The binder covers a largely hydrophobic surface on the bacterial UPF0434 protein BL253_05760, where a short helix near the N terminus and the loop after it lie beside a loop from later in the chain.

Target sequence: MSLDPLLLEILACPCPQHAPLRQDTLAGAPVLVCTACNLAFPVRDDIPVMLLDEATPFPEPAAPASS

Starting design, a minibinder of 80 residues: SARAFFARLARYSPEHARAARALFRIAQRAMANAGGEAEVVKGIVQVSVNAFADKMREAGIPQEMPDEIVRVFRRNGLIN

Predicted starting complex, target first:
């Protein structure tokens, strides 16, 4: 299930840049990723949680080393 | 009321009404969890509401709808 594209176009990241967000998946769940700061915001019960305290850095396409 | 506004907007565009309801819920949750950052949250919500007003105009939705969404969000304490 993806978020409304219109909603994505109007949402602003809580970061100081208020950058646009893009939709992605993290651990099989939908997230919104800030295009400026790369923080991923969880989507709970179809409601994006637009809070910096809830955000995590979106993983890189290629991990440098296994943790 | 916000519910009445969403119903009226849906008569012009169901997709815009769905997006408006979603934005409203997002803003309410953000404000509820803002703590001492309420003015920051209101600023972020204001950016989104302004962008939504522009999207409504681009879609040909009457100007009363963008005007009303601003009033709805302000009345609910989500923007200044």

The target's helix presents L6, L7, E9 and I10, the next loop L11, A12 and P14, and the later loop I47, P48, M50 and L51. The binder lays its second and third helices across them. All structures here are computed, and changes in binding are judged by how a prediction model rates the interface, not by experiment. Each design makes one swap in the binder and is compared with the baseline, the best design so far.

The first swap, H to I at position 16, underperforms in silico. The binder's H16 lies in its second helix and rests against the target's L6. With isoleucine there, the binder cannot be placed on the target with confidence, so there are no reliable new contacts to explain the loss.

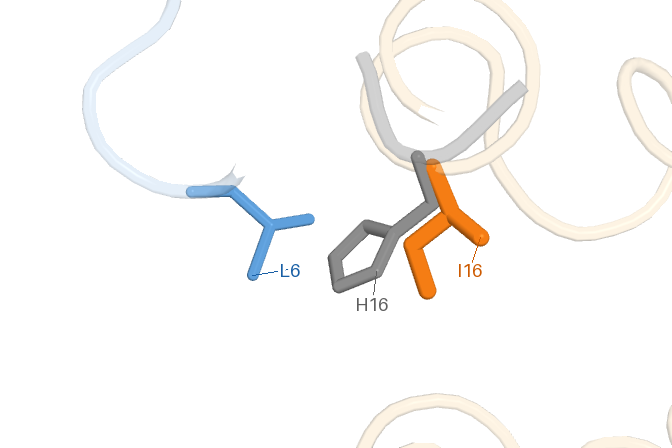
H to I at position 16 is shown beside target L6, with the old side chain in gray, the new one in orange and target residues in blue. Each close-up shows one of several predicted models, with close polar atoms joined by dashes; only those that persist from model to model count as bonds in the text.

Further along that helix, I to T at position 26 leaves predicted affinity about the same. Isoleucine touches the target's L7, L11, P48 and M50, whereas the smaller, more polar threonine reaches only P48. The extra hydrophobic packing apparently contributes little. A tie does not replace the baseline, so I26 stays.

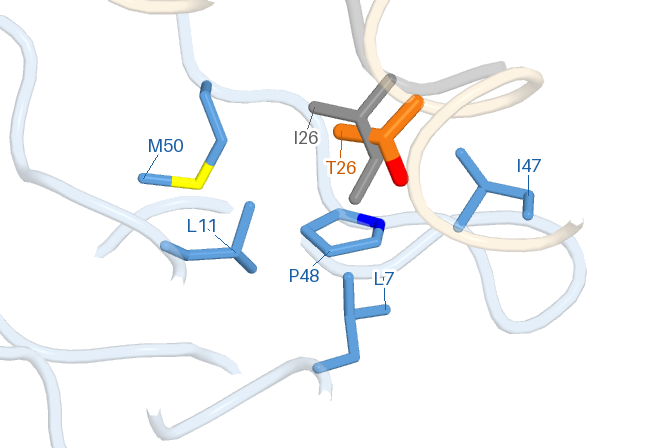
I to T at position 26, with target L7, L11, I47, P48 and M50.

At the same site, I to F at position 26 is level with the baseline by the score. The ring meets target L11, P48 and M50, and binder L23 takes over the contact with target L7. Meanwhile, binder R25 and N33 lose touch with target I47 and L51, respectively. Added bulk seems to redistribute the packing without improving it.

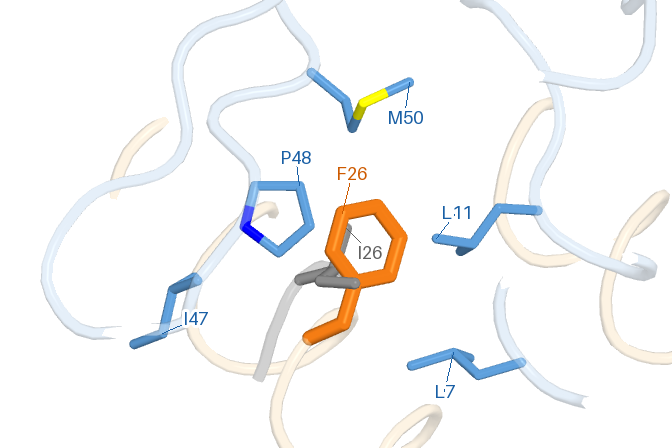
I to F at position 26, among target L7, L11, I47, P48 and M50.

Swapping R to H at position 18 makes no clear difference in silico. Arginine only grazes the target's D4 in this model, while histidine settles against it. The binder's E15 also comes close to that aspartate, and repulsion between their negative charges may offset the closer fit. R18 is retained.

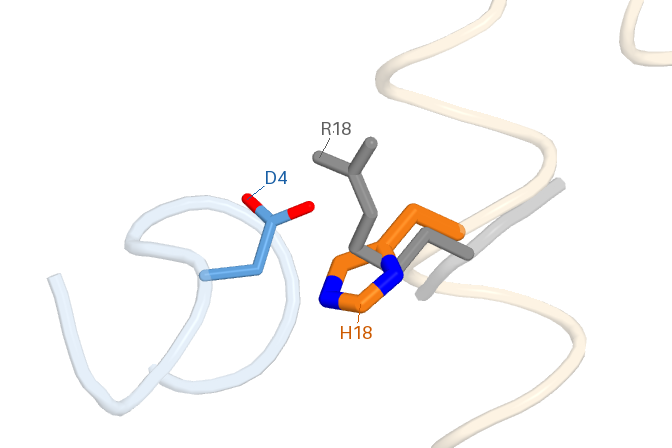
R to H at position 18, next to target D4.

In the binder's third helix, S to I at position 48 is expected to reduce affinity. Serine hydrogen bonds to the target backbone at I10 and A12. Isoleucine has no hydroxyl to offer and leans on target L11 instead. The binder shifts: its L23 replaces its A22 against target L7, and its I26 leaves target L11 and M50. The likely lesson is that a small polar side chain suits this close approach to the backbone, even in hydrophobic surroundings.

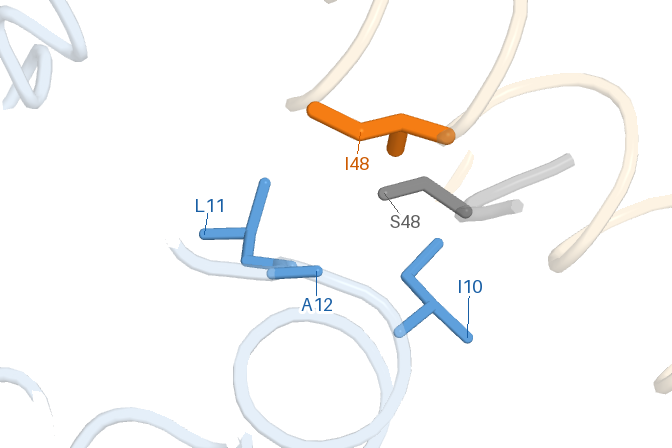
S to I at position 48, with target I10, L11 and A12.

With A to N at position 30, predicted affinity rises sharply. Alanine, on the second helix, scarcely reaches the target's M50 and L51. Asparagine lies against target M50 and hydrogen bonds to the backbone of both P48 and M50. Its amide can donate and accept hydrogen bonds, which probably lets it pair with backbone groups that this loop leaves available. Nearby packing also changes, with binder E37 replacing N33 on target L51, binder L23 reaching target L7, and binder I26 trading target L11 and M50 for I47. This design becomes the baseline.

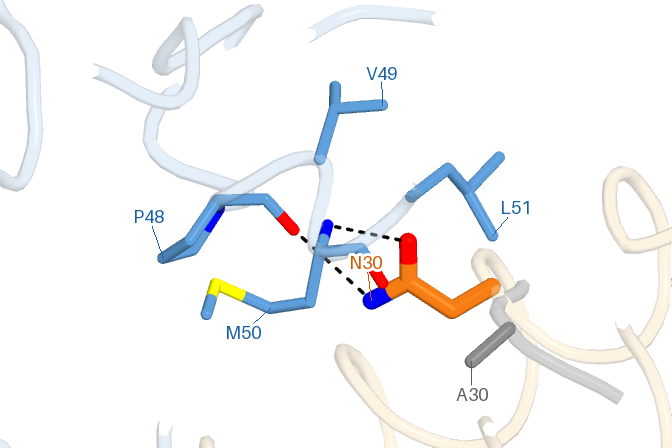
A to N at position 30, beside target P48, V49, M50 and L51.

The next design, N to E at position 30, is far inferior by the score. Glutamate keeps the hydrogen bond to the target's M50 backbone and touches M50 and L51, but the bond to P48 is gone. A charged carboxylate cannot donate a hydrogen bond to a backbone carbonyl, which plausibly explains much of the drop. Binder E37 also loses its packing on target L51 and its bond to target L52, and a new bond from binder R29 to the target's R44 backbone evidently does not compensate.

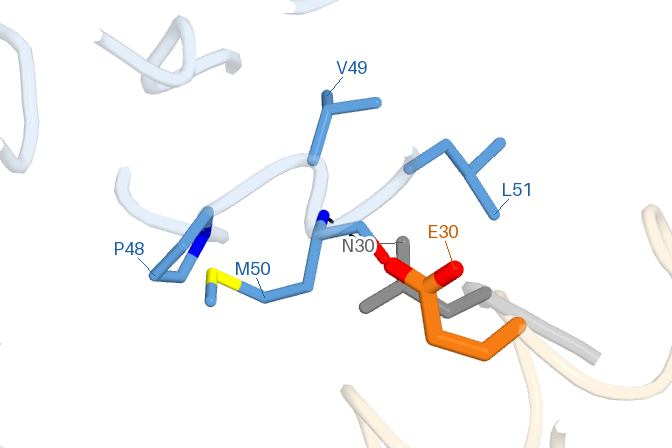
N to E at position 30, with the target loop from P48 to L51.

Changing E to P at position 37 brings a predicted loss. From the loop between the binder's second and third helices, glutamate lies against target L51 and L52 and hydrogen bonds to the backbone of L52 and D53. These residues begin a short helical turn, where free backbone NH groups typically welcome a carboxylate. Proline makes no lasting contact, so the swap probably removes an anchor. The salt bridge from binder R18 to target D4 also disappears, as does the contact of binder V40 with target P14.

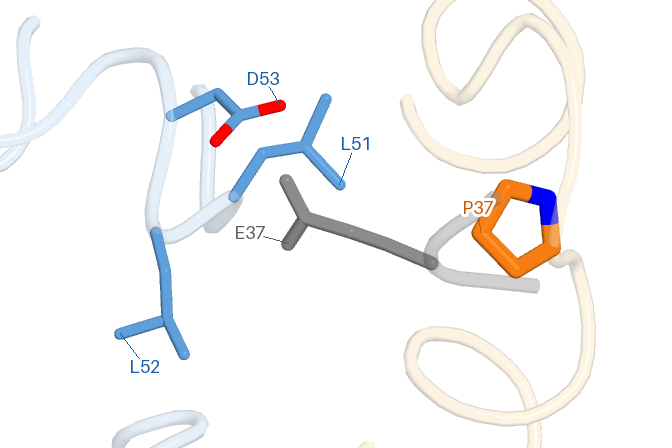
E to P at position 37, near target L51, L52 and D53.

A design with I to M at position 44 outperforms the baseline in silico. Isoleucine, on the third helix, touches the target's P14 and M50. Methionine keeps both and adds A12 and C13, suggesting that a longer, unbranched side chain follows this surface more closely. Elsewhere, binder L23 and S48 gain packing on target I10 and binder N30 on target V49, while binder A22 and I26 lose target L7 and I47, respectively. M44 joins N30 in the baseline.

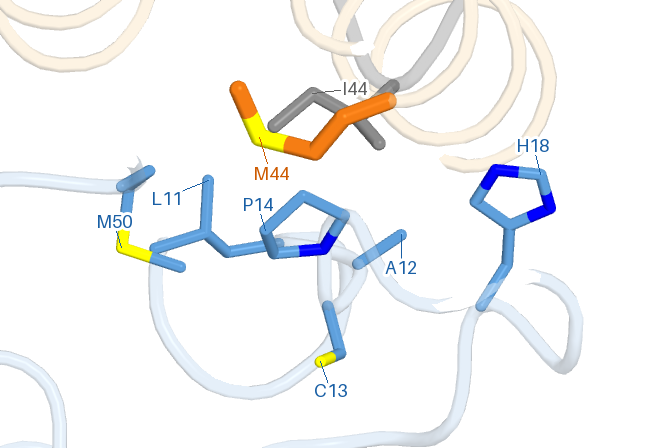
I to M at position 44, with target L11, A12, C13, P14, H18 and M50.

Later in the third helix, F to L at position 52 is expected to enhance affinity. Phenylalanine contacts the target's L6 and I10, leucine only I10, and binder A22 regains target L7. The smaller hydrophobic side chain may let the helices sit together more comfortably, although the contacts alone do not establish why it is favored. This swap is carried forward too.

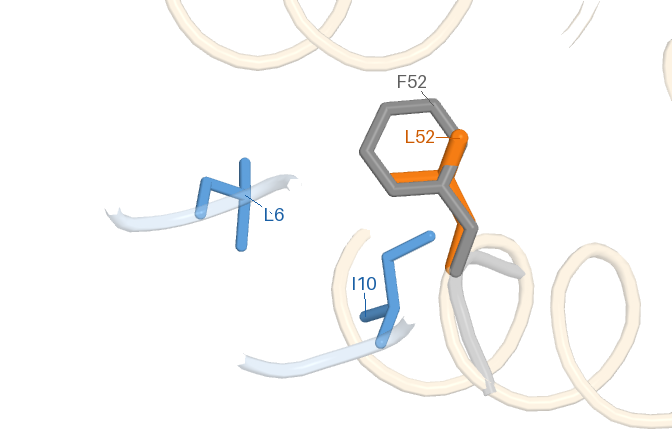
F to L at position 52, beside target L6 and I10.

Predicted affinity holds steady with I to V at position 26. Valine, shorter by one carbon, keeps the target's P48 but lets go of L7. Binder L52 picks up target L6, while binder V40 parts from the target's own L52. As with threonine and phenylalanine, the position appears tolerant, and the baseline keeps isoleucine.

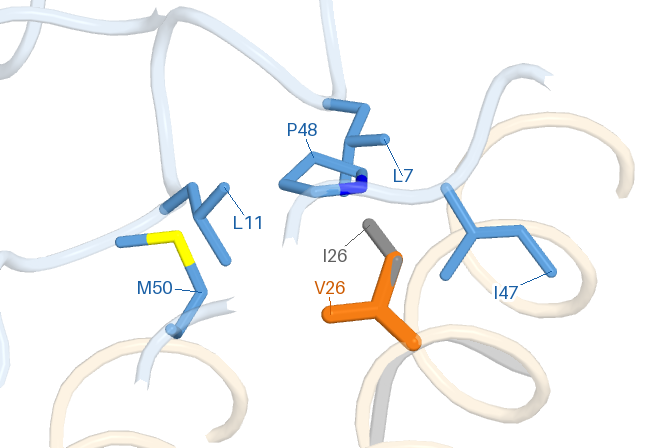
I to V at position 26, with target L7, L11, I47, P48 and M50.

Near the end of the second helix, A to W at position 34 produces a large predicted loss. Alanine just brushes the target's L51, whereas tryptophan presses on M50 and L51, and binder V40 loses target L52. These contacts do not account for so steep a fall. One possibility is that the bulky ring crowds the stretch of target that binder N30 and E37 engage.

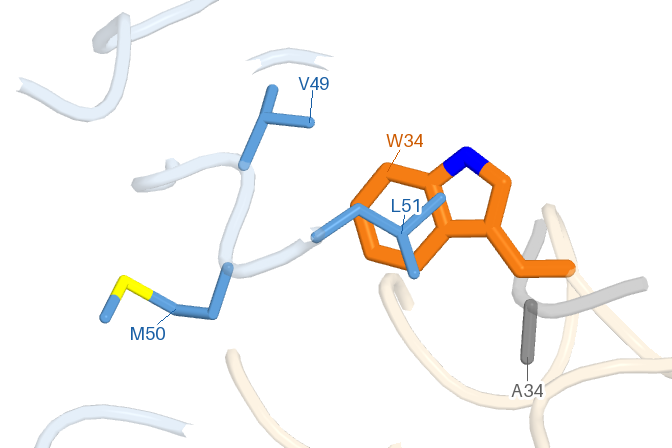
A to W at position 34, next to target V49, M50 and L51.

In the fourth helix, N to E at position 76 is neutral by the score. Neither side chain makes a persistent contact with the target, so the added charge probably has little to act on. Binder S48 gains a contact with target L11, but the baseline stays as it is.

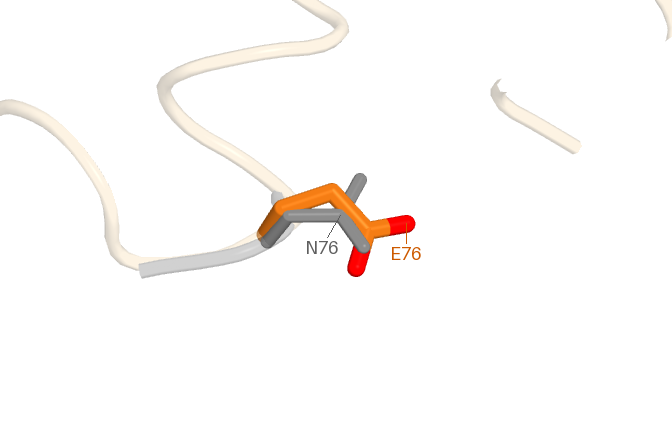
N to E at position 76, with no target residue near enough to draw.

The design with A to W at position 51 performs about as well as the baseline in silico and is not adopted. Alanine, on the third helix, touches only target I10. Tryptophan spreads over I10, L11, A12 and P20, while binder S48 loses its packing on target I10. There seems to be room for a large ring here, but covering more surface does not by itself bring a predicted gain.

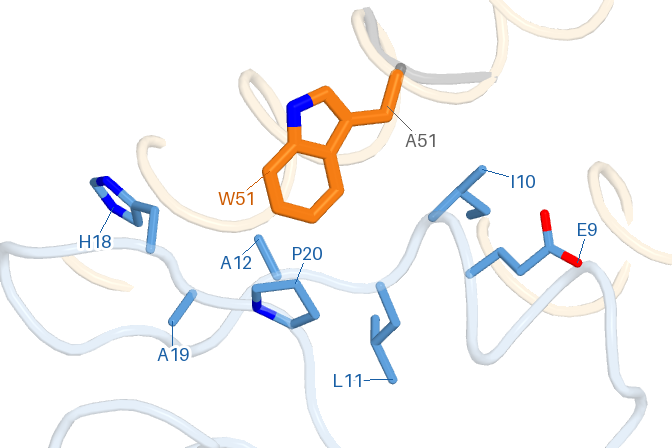
A to W at position 51, with target residues including I10, L11, A12 and P20.

Swapping G to Q at position 43 has little effect on predicted affinity. At this site on the third helix, glycine and glutamine alike only skim the target's H18, so the new amide seems to find no partner. Binder E15 and V40 lose their contacts with target L6 and L52, respectively, at no evident cost. Glycine remains.

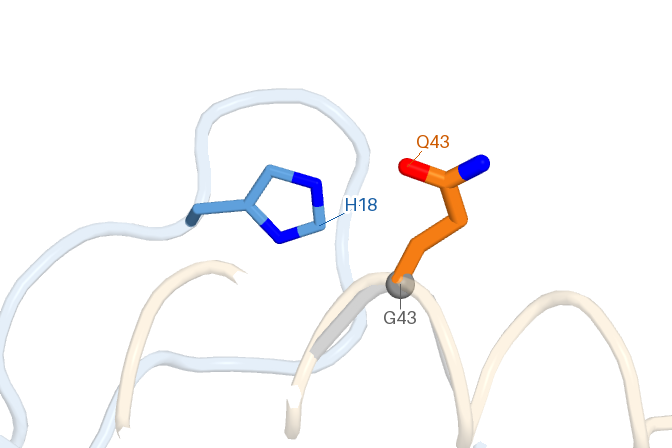
G to Q at position 43, near target H18.

With N to Y at position 30, predicted affinity falls steeply. Tyrosine lies across target P48, V49 and M50 and still hydrogen bonds to the P48 backbone, but the bond to M50 is lost. Binder E37 also gives up its packing on target L51 and its bond to target L52, and binder E15 leaves target L6. Glutamate keeps only the M50 bond, tyrosine only the P48 bond, and alanine makes neither, which suggests that asparagine is favored because its compact amide satisfies both at once.

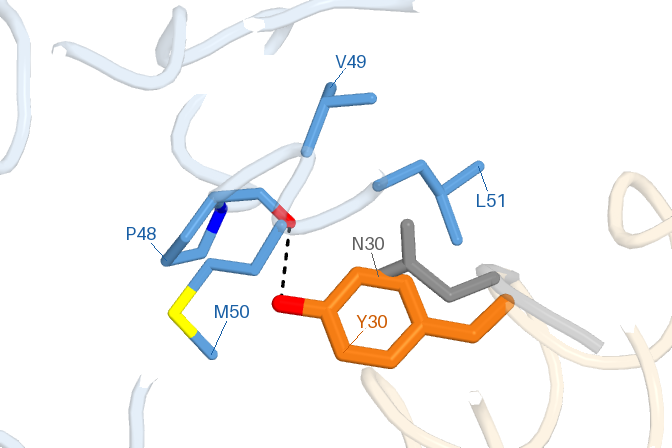
N to Y at position 30, beside target P48, V49, M50 and L51.

The best design overall combines A to N at position 30, I to M at position 44 and F to L at position 52. It is far superior to the start by the score, and its interface is predicted with confidence.

Final sequence: SARAFFARLARYSPEHARAARALFRIAQRNMANAGGEAEVVKGMVQVSVNALADKMREAGIPQEMPDEIVRVFRRNGLIN

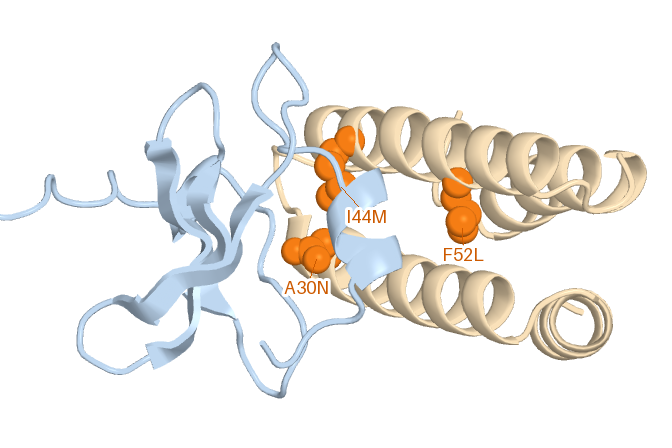
The whole final complex, with the target in pale blue, the binder in pale orange and the side chains that differ from the start as orange spheres.

For this target, the predictions favor a binder that hydrogen bonds to exposed backbone and surrounds those bonds with well-fitted hydrophobic packing. The strongest preference is for asparagine at binder position 30, facing target P48 and M50. A small hydroxyl side chain at position 48 serves the target backbone at I10 and A12, and glutamate at position 37 serves it at L52 and D53. For packing, the predictions prefer flexible methionine at position 44, spanning target A12 to P14 and M50, and leucine over phenylalanine at position 52, against target I10. Binder R18 and K55 add modelled salt bridges to target D4 and E9, though R18 can be replaced by histidine in the starting design and K55 is untested.

Binder positions 26, 43, 51 and 76 tolerate the swaps tried without a predicted gain. The choices to avoid are those that give up backbone hydrogen bonds, namely glutamate or tyrosine at 30, proline at 37 and isoleucine at 48, along with isoleucine in place of histidine at 16 and bulky tryptophan in place of alanine at 34.